# Antibody variants against a phage tail protein

The binder covers a mixed surface on a phage tail protein from Enterobacterales. Strands rich in aromatic residues form one part of it, and the rest comes mainly from the N-terminus and from helices that expose hydrophobic side chains alongside aspartates.

Target sequence: MNIYFYSASMNQFYPTVLLDAYRANGVLPDDIKPVDDDMALEFLGVPPEGMKRVVGSNGLPTWGMAN

Starting antibody Fv, with its heavy and light variable domains: VH: EVQLVESGGGLVQPGGSLRLSCAASGFNSLSPKTNWVRQAPGKGLEWVGEIATTAEISTTHYAESVKGRFTISRDDSKNSLYLQMNSLKTEDTAVYYCARLYYELDPETGRFISKLPWGQGTTVTVSS VL: DIVMTQTPLSLSVTPGQPASISCKSSQSLLFDDGNTFLNWVLQKPGQSPQRLIYEASNRDSGVPDRFSGSGSGTDFTLKISRVEAEDVGVYYCMQTLMRATFGQGTKLEIK

Folding the sequences together gives this model.
């Protein structure tokens, strides 16, 4: 049960409510996958100090060093 | 442009069941997310659950207070959604609204603009 | 879930005077595309709720320009530049970034 999908290639979340609209307008990546609500809540949030959201080795979001 | 009408409210005893309907008119073609929201007498708005529908899937979410007792379903042939409420408790007494979040493309900016129409509500009373 | 906290919970305003309502979220409502998933909803006495403001600052169709929303991140404000009698009711902030949640409501009355 997923509010968001995530694209590793874009490092971006995609709301489920907009998927058909994104698809119809040609802006939905081919690599979206559903993500847990807790994951979406964490990684849409403010990064820890000195960090940014990056793509993890498993293709899911994680925190990495900003510099 | 989308209009919503709730129905099916009434008086029911604790432990009983009731099915509410949310009928929509004035269609949009984009995948909407419909929320069920309730308001107990003299209280604020409380989200109960949602159904989000794409061309391929439907997803539902529920407030913890109703999970396992309430179920949202759809009937596309009637352009309607249902809230099946089982094992009703006195604290479920409220006016129940459906509120539909959907998006329209703004041709001038190319951005999606959200719309959030609400229905007029249907009253559920759970008492002995 | 994202907690929404409104202040004040009630206001009593002389007609023609301004009003201001604050809403704080437990998490940023800024989404990846730059949109902020914060809405203001008014429930007038005896009526169903109706949205006034979307994306923190945009008025819905038919909403008078005396209503304005501002803020970003976690702190948001709804202002009414000159309160009129028709503005009475309960104002809620509502987030739609995750499962929808509402503030406690702010009751606006005319004195």

Residues are numbered sequentially along each chain. All structures and effects on binding here come from computation, with no measurement behind them. Each step mutates the baseline, meaning the best design so far, and is compared with it.

## Heavy-chain CDR-H1 and CDR-H2

Step 1 changes heavy-chain glutamate 56 to glycine, and predicted affinity decreases sharply. Glu56, in CDR-H2, has no stable contact with the target, yet the variant cannot be placed reliably on it. The contacts do not explain this. Glycine may loosen the loop, in which neighbouring Ala55 makes a backbone hydrogen bond to target Asp20.

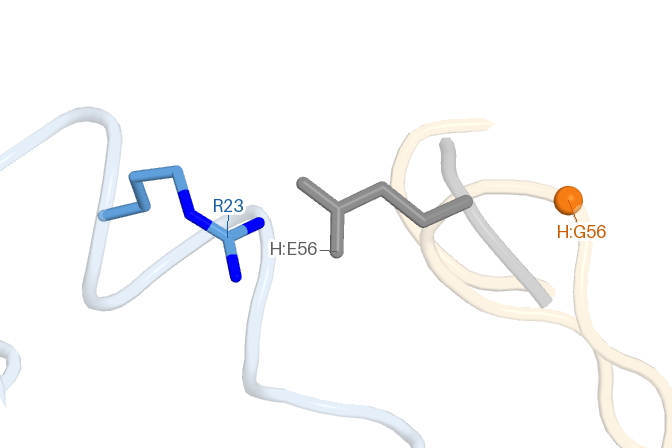
Heavy-chain glutamate 56 to glycine, with the old side chain in gray, the new residue in orange and target Arg23 in blue. Throughout, dashed lines are the polar contacts of just the one model drawn; a bond that most other predictions lack is treated as absent in the text.

Step 2 combines heavy-chain serine 31 to isoleucine with heavy-chain glutamate 50 to phenylalanine, a pair predicted to be very harmful. In the baseline, Ser31 hydrogen-bonds to the backbone of target Val17 and rests against target Asp20, while Glu50 only grazes target Ile3. The variant has no dependable binding mode. Isoleucine lacks serine's hydroxyl and phenylalanine replaces a charge with a bulky ring, so either could be responsible.

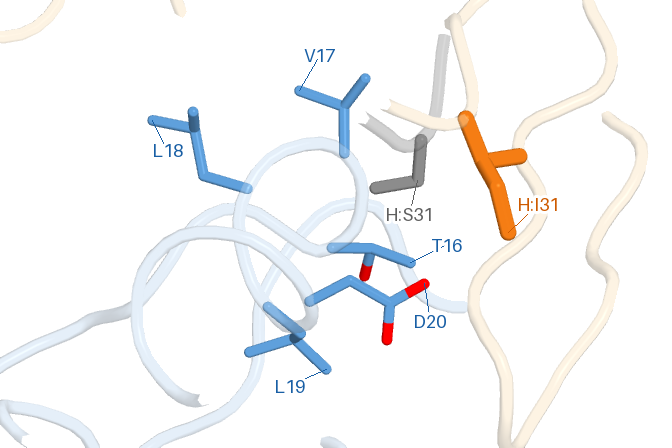
Heavy-chain serine 31 to isoleucine, beside target residues Thr16 to Asp20.

## CDR-H3, CDR-L3 and CDR-H2

In step 3, heavy-chain phenylalanine 112 to glycine and light-chain leucine 97 to valine are together expected to reduce affinity. Phe112 lies against Leu18 and Ala21 on a target helix, and the backbone of Leu97 hydrogen-bonds to target Tyr4. The variant's position is uncertain. Removing a ring from a hydrophobic patch is a plausible cost, although the branched valine could also disturb CDR-L3.

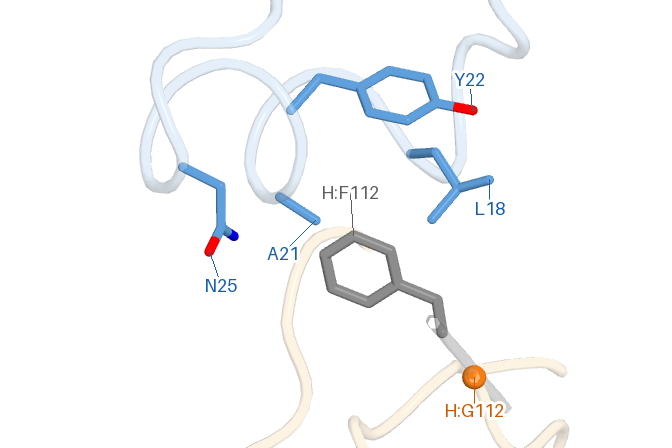
Heavy-chain phenylalanine 112 to glycine, overlaid on the baseline pose, with target Leu18, Ala21, Tyr22 and Asn25.

Step 4 pairs heavy-chain glutamate 56 to alanine with light-chain leucine 97 to glycine and is far inferior by the score. No reliable complex emerges. Glu56 has no steady contact to lose, and glycine could in principle keep the backbone bond from Leu97 to target Tyr4, so altered loop shape is a possible cause. Both variants lacking Glu56 fare badly, but this one cannot separate its mutations.

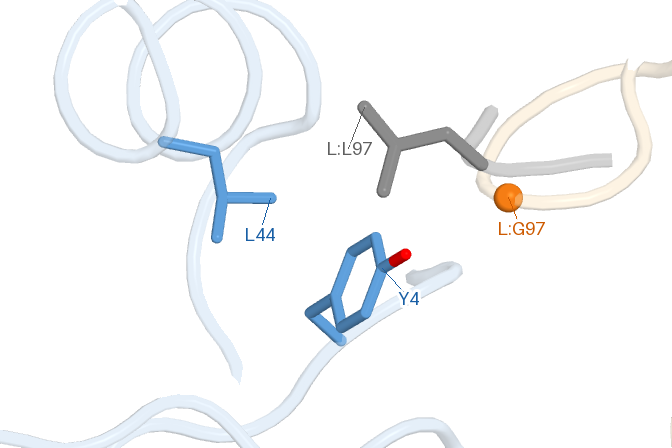
Light-chain leucine 97 to glycine, overlaid on the baseline pose, with target Tyr4 and Leu44.

## The target helix around Val17

Heavy-chain serine 31 to arginine, alone in step 5, is predicted to be harmful. Serine sits close against target Val17 and Asp20, whereas the arginine variant finds no convincing pose. A nearby aspartate might seem to invite a positive charge, but this result and the isoleucine variant are both consistent with a site suited to a small polar residue.

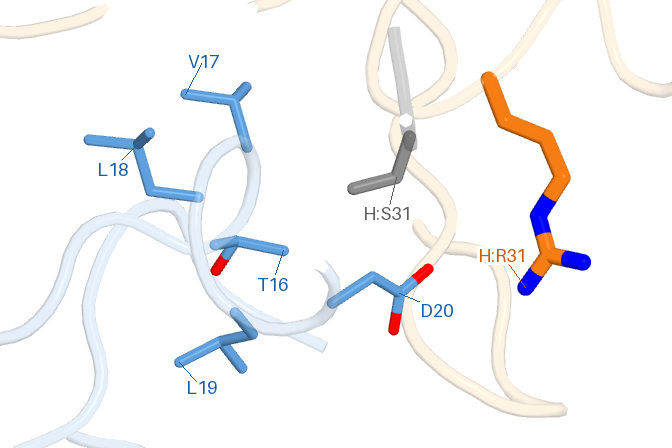
Heavy-chain serine 31 to arginine, beside target residues Thr16 to Asp20.

With heavy-chain proline 32 to serine in step 6, predicted affinity increases. Either residue only brushes target Val17, but nearby heavy-chain Leu30 gains a contact with target Asp20. Proline restricts the backbone, so replacing it may let CDR-H1 settle more comfortably against the helix. Ser32 becomes part of the baseline.

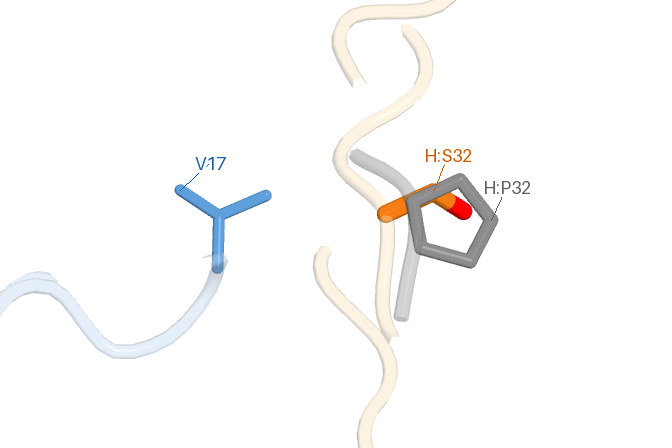
Heavy-chain proline 32 to serine, with target Val17.

Step 7, heavy-chain alanine 52 to leucine, is expected to enhance affinity greatly. Alanine makes no lasting contact, while leucine reaches target Thr16, and heavy-chain Ile57 now meets that threonine too. The longer hydrophobic side chain probably fills a gap between CDR-H2 and the helix. Some packing is lost, between heavy-chain Ser31 and target Asp20 and between light-chain Met98 and target Ile3. Leu52 is carried forward.

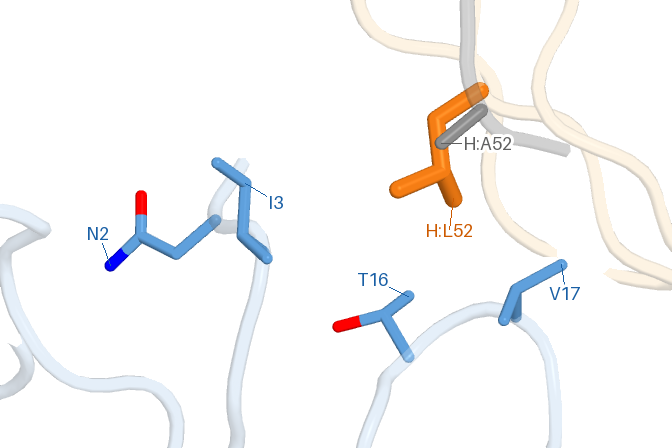
Heavy-chain alanine 52 to leucine, with target Asn2, Ile3, Thr16 and Val17.

## CDR-L1, CDR-L3 and CDR-H1

Step 8 changes light-chain aspartate 32 to asparagine and light-chain methionine 98 to leucine, and predicted affinity decreases steeply. Asn32 keeps the hydrogen bond to the backbone of target Phe13 and lies against target Gln12 and Phe13. Being neutral, it loses the salt bridge to target Arg53. Leu98 still touches target Tyr4 and Leu41 but no longer reaches target Asp37. Both mutations look conservative, yet each removes an interaction, and either loss may matter.

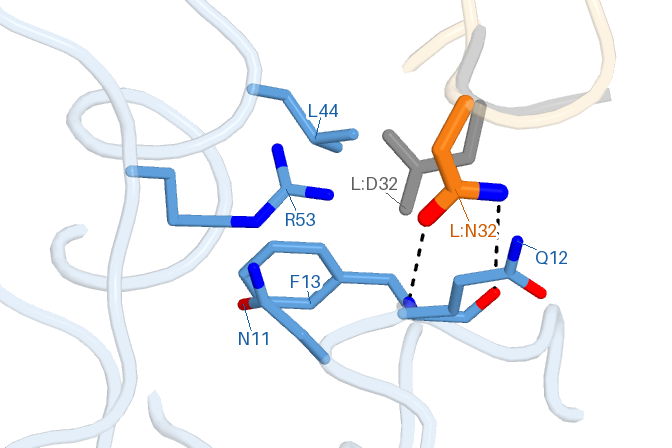
Light-chain aspartate 32 to asparagine, with target residues including Gln12, Phe13 and Arg53.

Heavy-chain leucine 30 to arginine and light-chain phenylalanine 37 to tryptophan make up step 9, which is far inferior by the score. Leu30 rests on target Asp20, and arginine gives up that contact without forming a stable salt bridge. Tryptophan, despite its size, loses the slight touch that Phe37 has with target Tyr4. Such modest changes do not fully explain so large a drop.

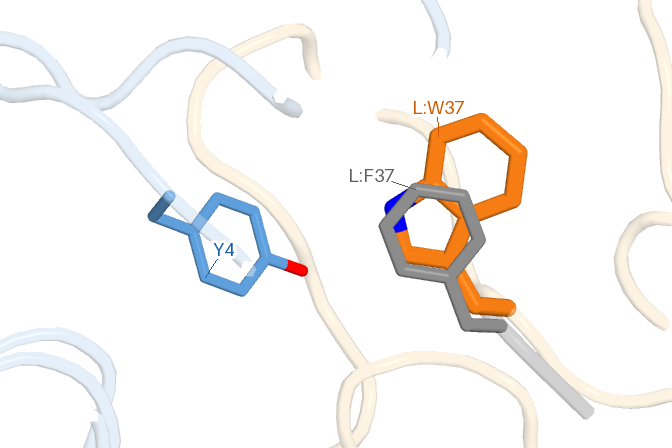
Light-chain phenylalanine 37 to tryptophan, with target Tyr4.

## The target's aromatic strands

In step 10, heavy-chain isoleucine 57 to tyrosine is predicted to be strongly harmful. Isoleucine contacts both Phe5 and Thr16 of the target, while tyrosine retains only Thr16. A compact aliphatic side chain apparently fits this junction of strand and helix better than a long, flat ring with a polar tip.

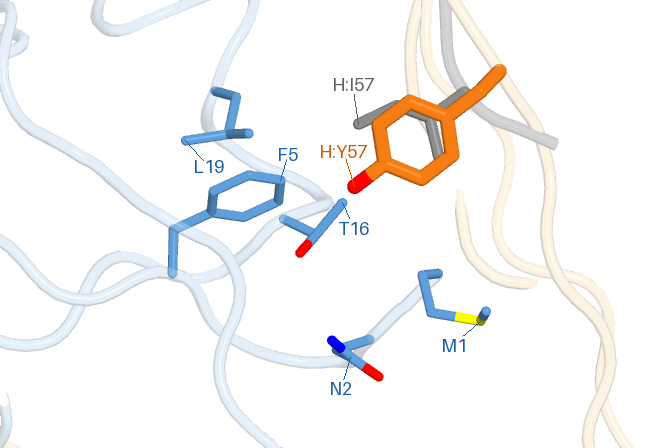
Heavy-chain isoleucine 57 to tyrosine, with target residues including Phe5, Thr16 and Leu19.

Step 11 joins light-chain phenylalanine 31 to tyrosine with light-chain methionine 98 to serine and is expected to reduce affinity substantially. In the baseline, Phe31 nestles among target Tyr4, Phe13, Pro15 and Leu44, and Met98 spans target Tyr4, Asp37 and Leu41. The variant cannot be positioned with confidence. An added hydroxyl may be costly to bury in a largely nonpolar site, and serine is probably too short to stand in for methionine. Their separate effects are unknown.

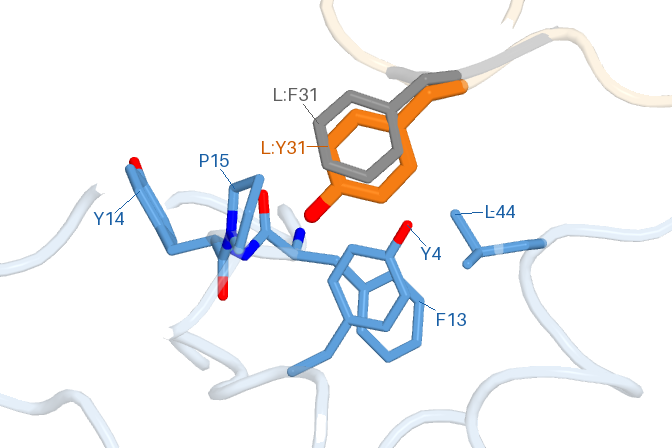
Light-chain phenylalanine 31 to tyrosine, overlaid on the baseline pose, with target Tyr4, Phe13, Tyr14, Pro15 and Leu44.

## The target helices at Leu41 and Asp20

With light-chain glutamine 27 to phenylalanine and light-chain leucine 97 to isoleucine in step 12, predicted affinity decreases markedly. Phe27 adds a contact with target Leu44 but cannot make glutamine's hydrogen bond to the backbone of target Leu41. Ile97 keeps the backbone bond to target Tyr4 and loses leucine's contact with target Leu44. In the heavy chain, Thr54 and Ile57 part from target Thr16, and Ala55 loses its bond to target Asp20. These distant losses suggest that the pair shifts how the whole antibody sits.

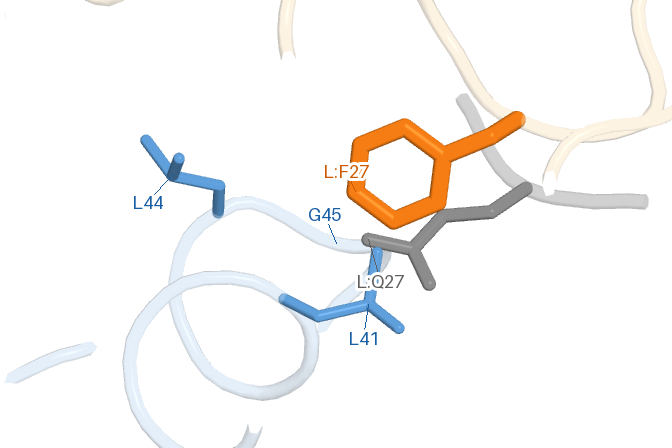
Light-chain glutamine 27 to phenylalanine, with target Leu41, Leu44 and Gly45.

Step 13, heavy-chain alanine 55 to serine with light-chain glutamine 27 to serine, is predicted to be helpful. Ser55 keeps the backbone hydrogen bond to target Asp20 and adds another through its hydroxyl, a good partner for a carboxylate. Ser27 merely skims target Leu41, giving up glutamine's hydrogen bond and its contact with target Gly45. The new bond may outweigh these losses, though neither mutation is tested alone. Both serines enter the baseline.

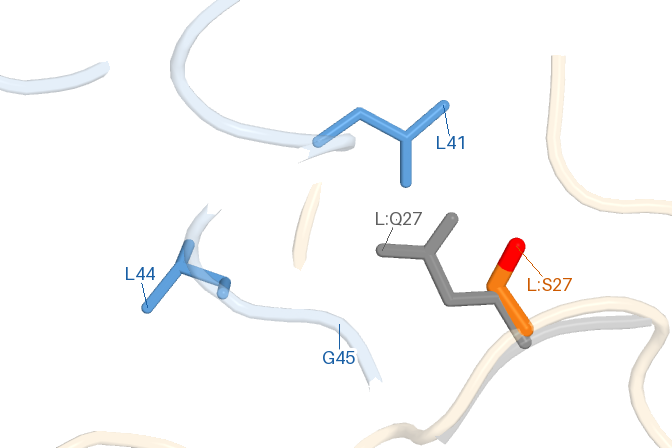
Light-chain glutamine 27 to serine, with target Leu41, Leu44 and Gly45.

## The target's N-terminal segment

Heavy-chain glutamate 50 to aspartate and light-chain phenylalanine 37 to leucine, in step 14, give a variant that is superior by the score. Asp50 loses glutamate's faint contact with target Ile3, and Leu37 touches target Tyr4 as lightly as phenylalanine does, so their own contacts explain little. Light-chain Met98, however, regains its packing against target Ile3. Smaller side chains may let the surfaces fit more closely, which would agree with the poor results of the pairs containing heavy-chain Phe50 or light-chain Trp37. Both mutations are kept, with their individual contributions unresolved.

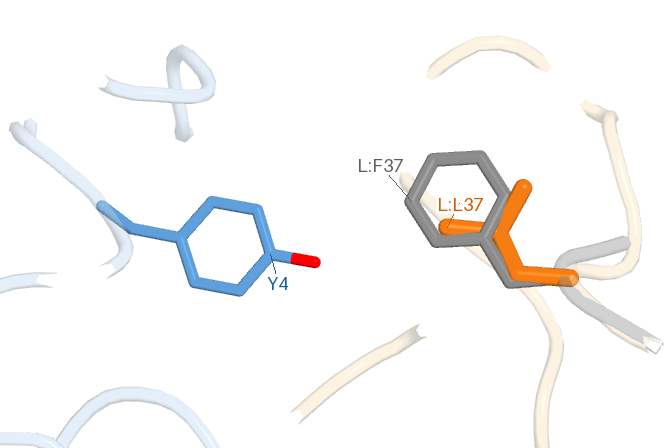
Light-chain phenylalanine 37 to leucine, with target Tyr4.

## CDR-H3 and CDR-L1

Step 15 changes heavy-chain tyrosine 103 to glutamine and light-chain aspartate 32 to isoleucine, which together are expected to reduce affinity severely. In the baseline, Tyr103 covers target Val17 and Leu18, while Asp32 bonds to the backbone of target Phe13 and pairs with target Arg53. No trustworthy placement is found for the variant. Glutamine offers less nonpolar surface than the ring, and isoleucine's side chain can form neither a salt bridge nor a hydrogen bond, so both could contribute.

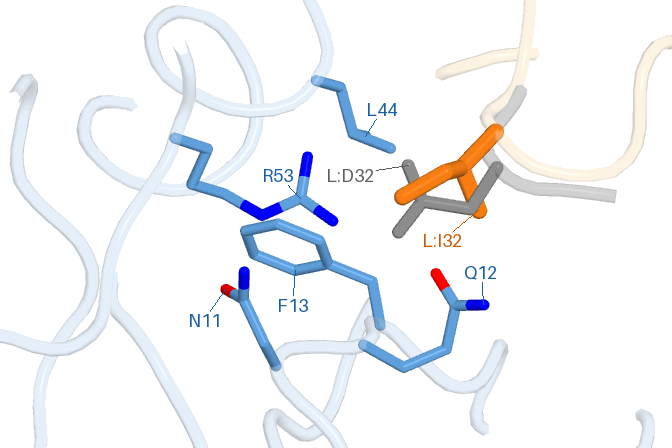
Light-chain aspartate 32 to isoleucine, with target residues including Gln12, Phe13 and Arg53.

## The whole interface

The best design overall is the variant from step 14. It is far superior to the start by the score, and its interface is modelled with confidence. It differs from the start by heavy-chain Ser32, Asp50, Leu52 and Ser55 and light-chain Ser27 and Leu37.

Final sequence: VH: EVQLVESGGGLVQPGGSLRLSCAASGFNSLSSKTNWVRQAPGKGLEWVGDILTTSEISTTHYAESVKGRFTISRDDSKNSLYLQMNSLKTEDTAVYYCARLYYELDPETGRFISKLPWGQGTTVTVSS VL: DIVMTQTPLSLSVTPGQPASISCKSSSSLLFDDGNTLLNWVLQKPGQSPQRLIYEASNRDSGVPDRFSGSGSGTDFTLKISRVEAEDVGVYYCMQTLMRATFGQGTKLEIK

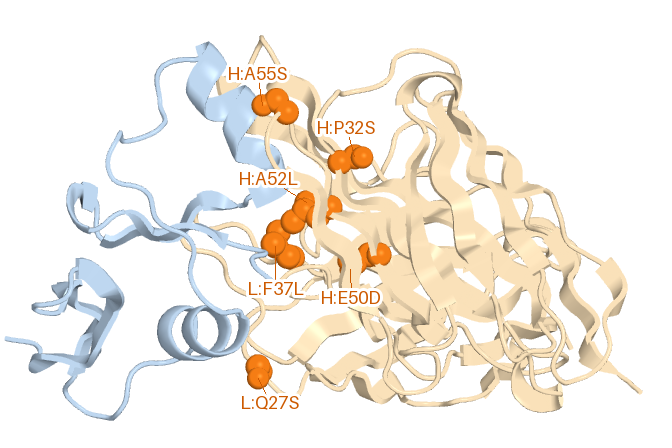
The final complex, with the target in pale blue, the binder in pale orange and the side chains that differ from the start as orange spheres.

On the heavy chain, the predictions favor aliphatic side chains at positions 52 and 57 around target Thr16, and small hydrogen-bonding ones at 31 and 55, where both serines bond to target Asp20 in the final model. They also favor serine over proline at 32 and, on the evidence of paired mutations, keeping the rings of Tyr103 and Phe112 over the patch around target Leu18.

On the light chain, where every mutation is tested in a pair, they favor Phe31 in the nonpolar site beside target Tyr4 and Phe13, a negative charge at 32 facing target Arg53, and Leu97 and the long, flexible Met98 next to target Tyr4.

The predictions argue against arginine at heavy-chain 30 or 31, despite the nearby aspartate, and against replacing heavy-chain Glu56 with a tiny residue, even though it makes no lasting contact. They also disfavor the variants that add aromatic bulk at heavy-chain 50 or 57 or light-chain 27 or 37, all positions where the best design has a more compact side chain.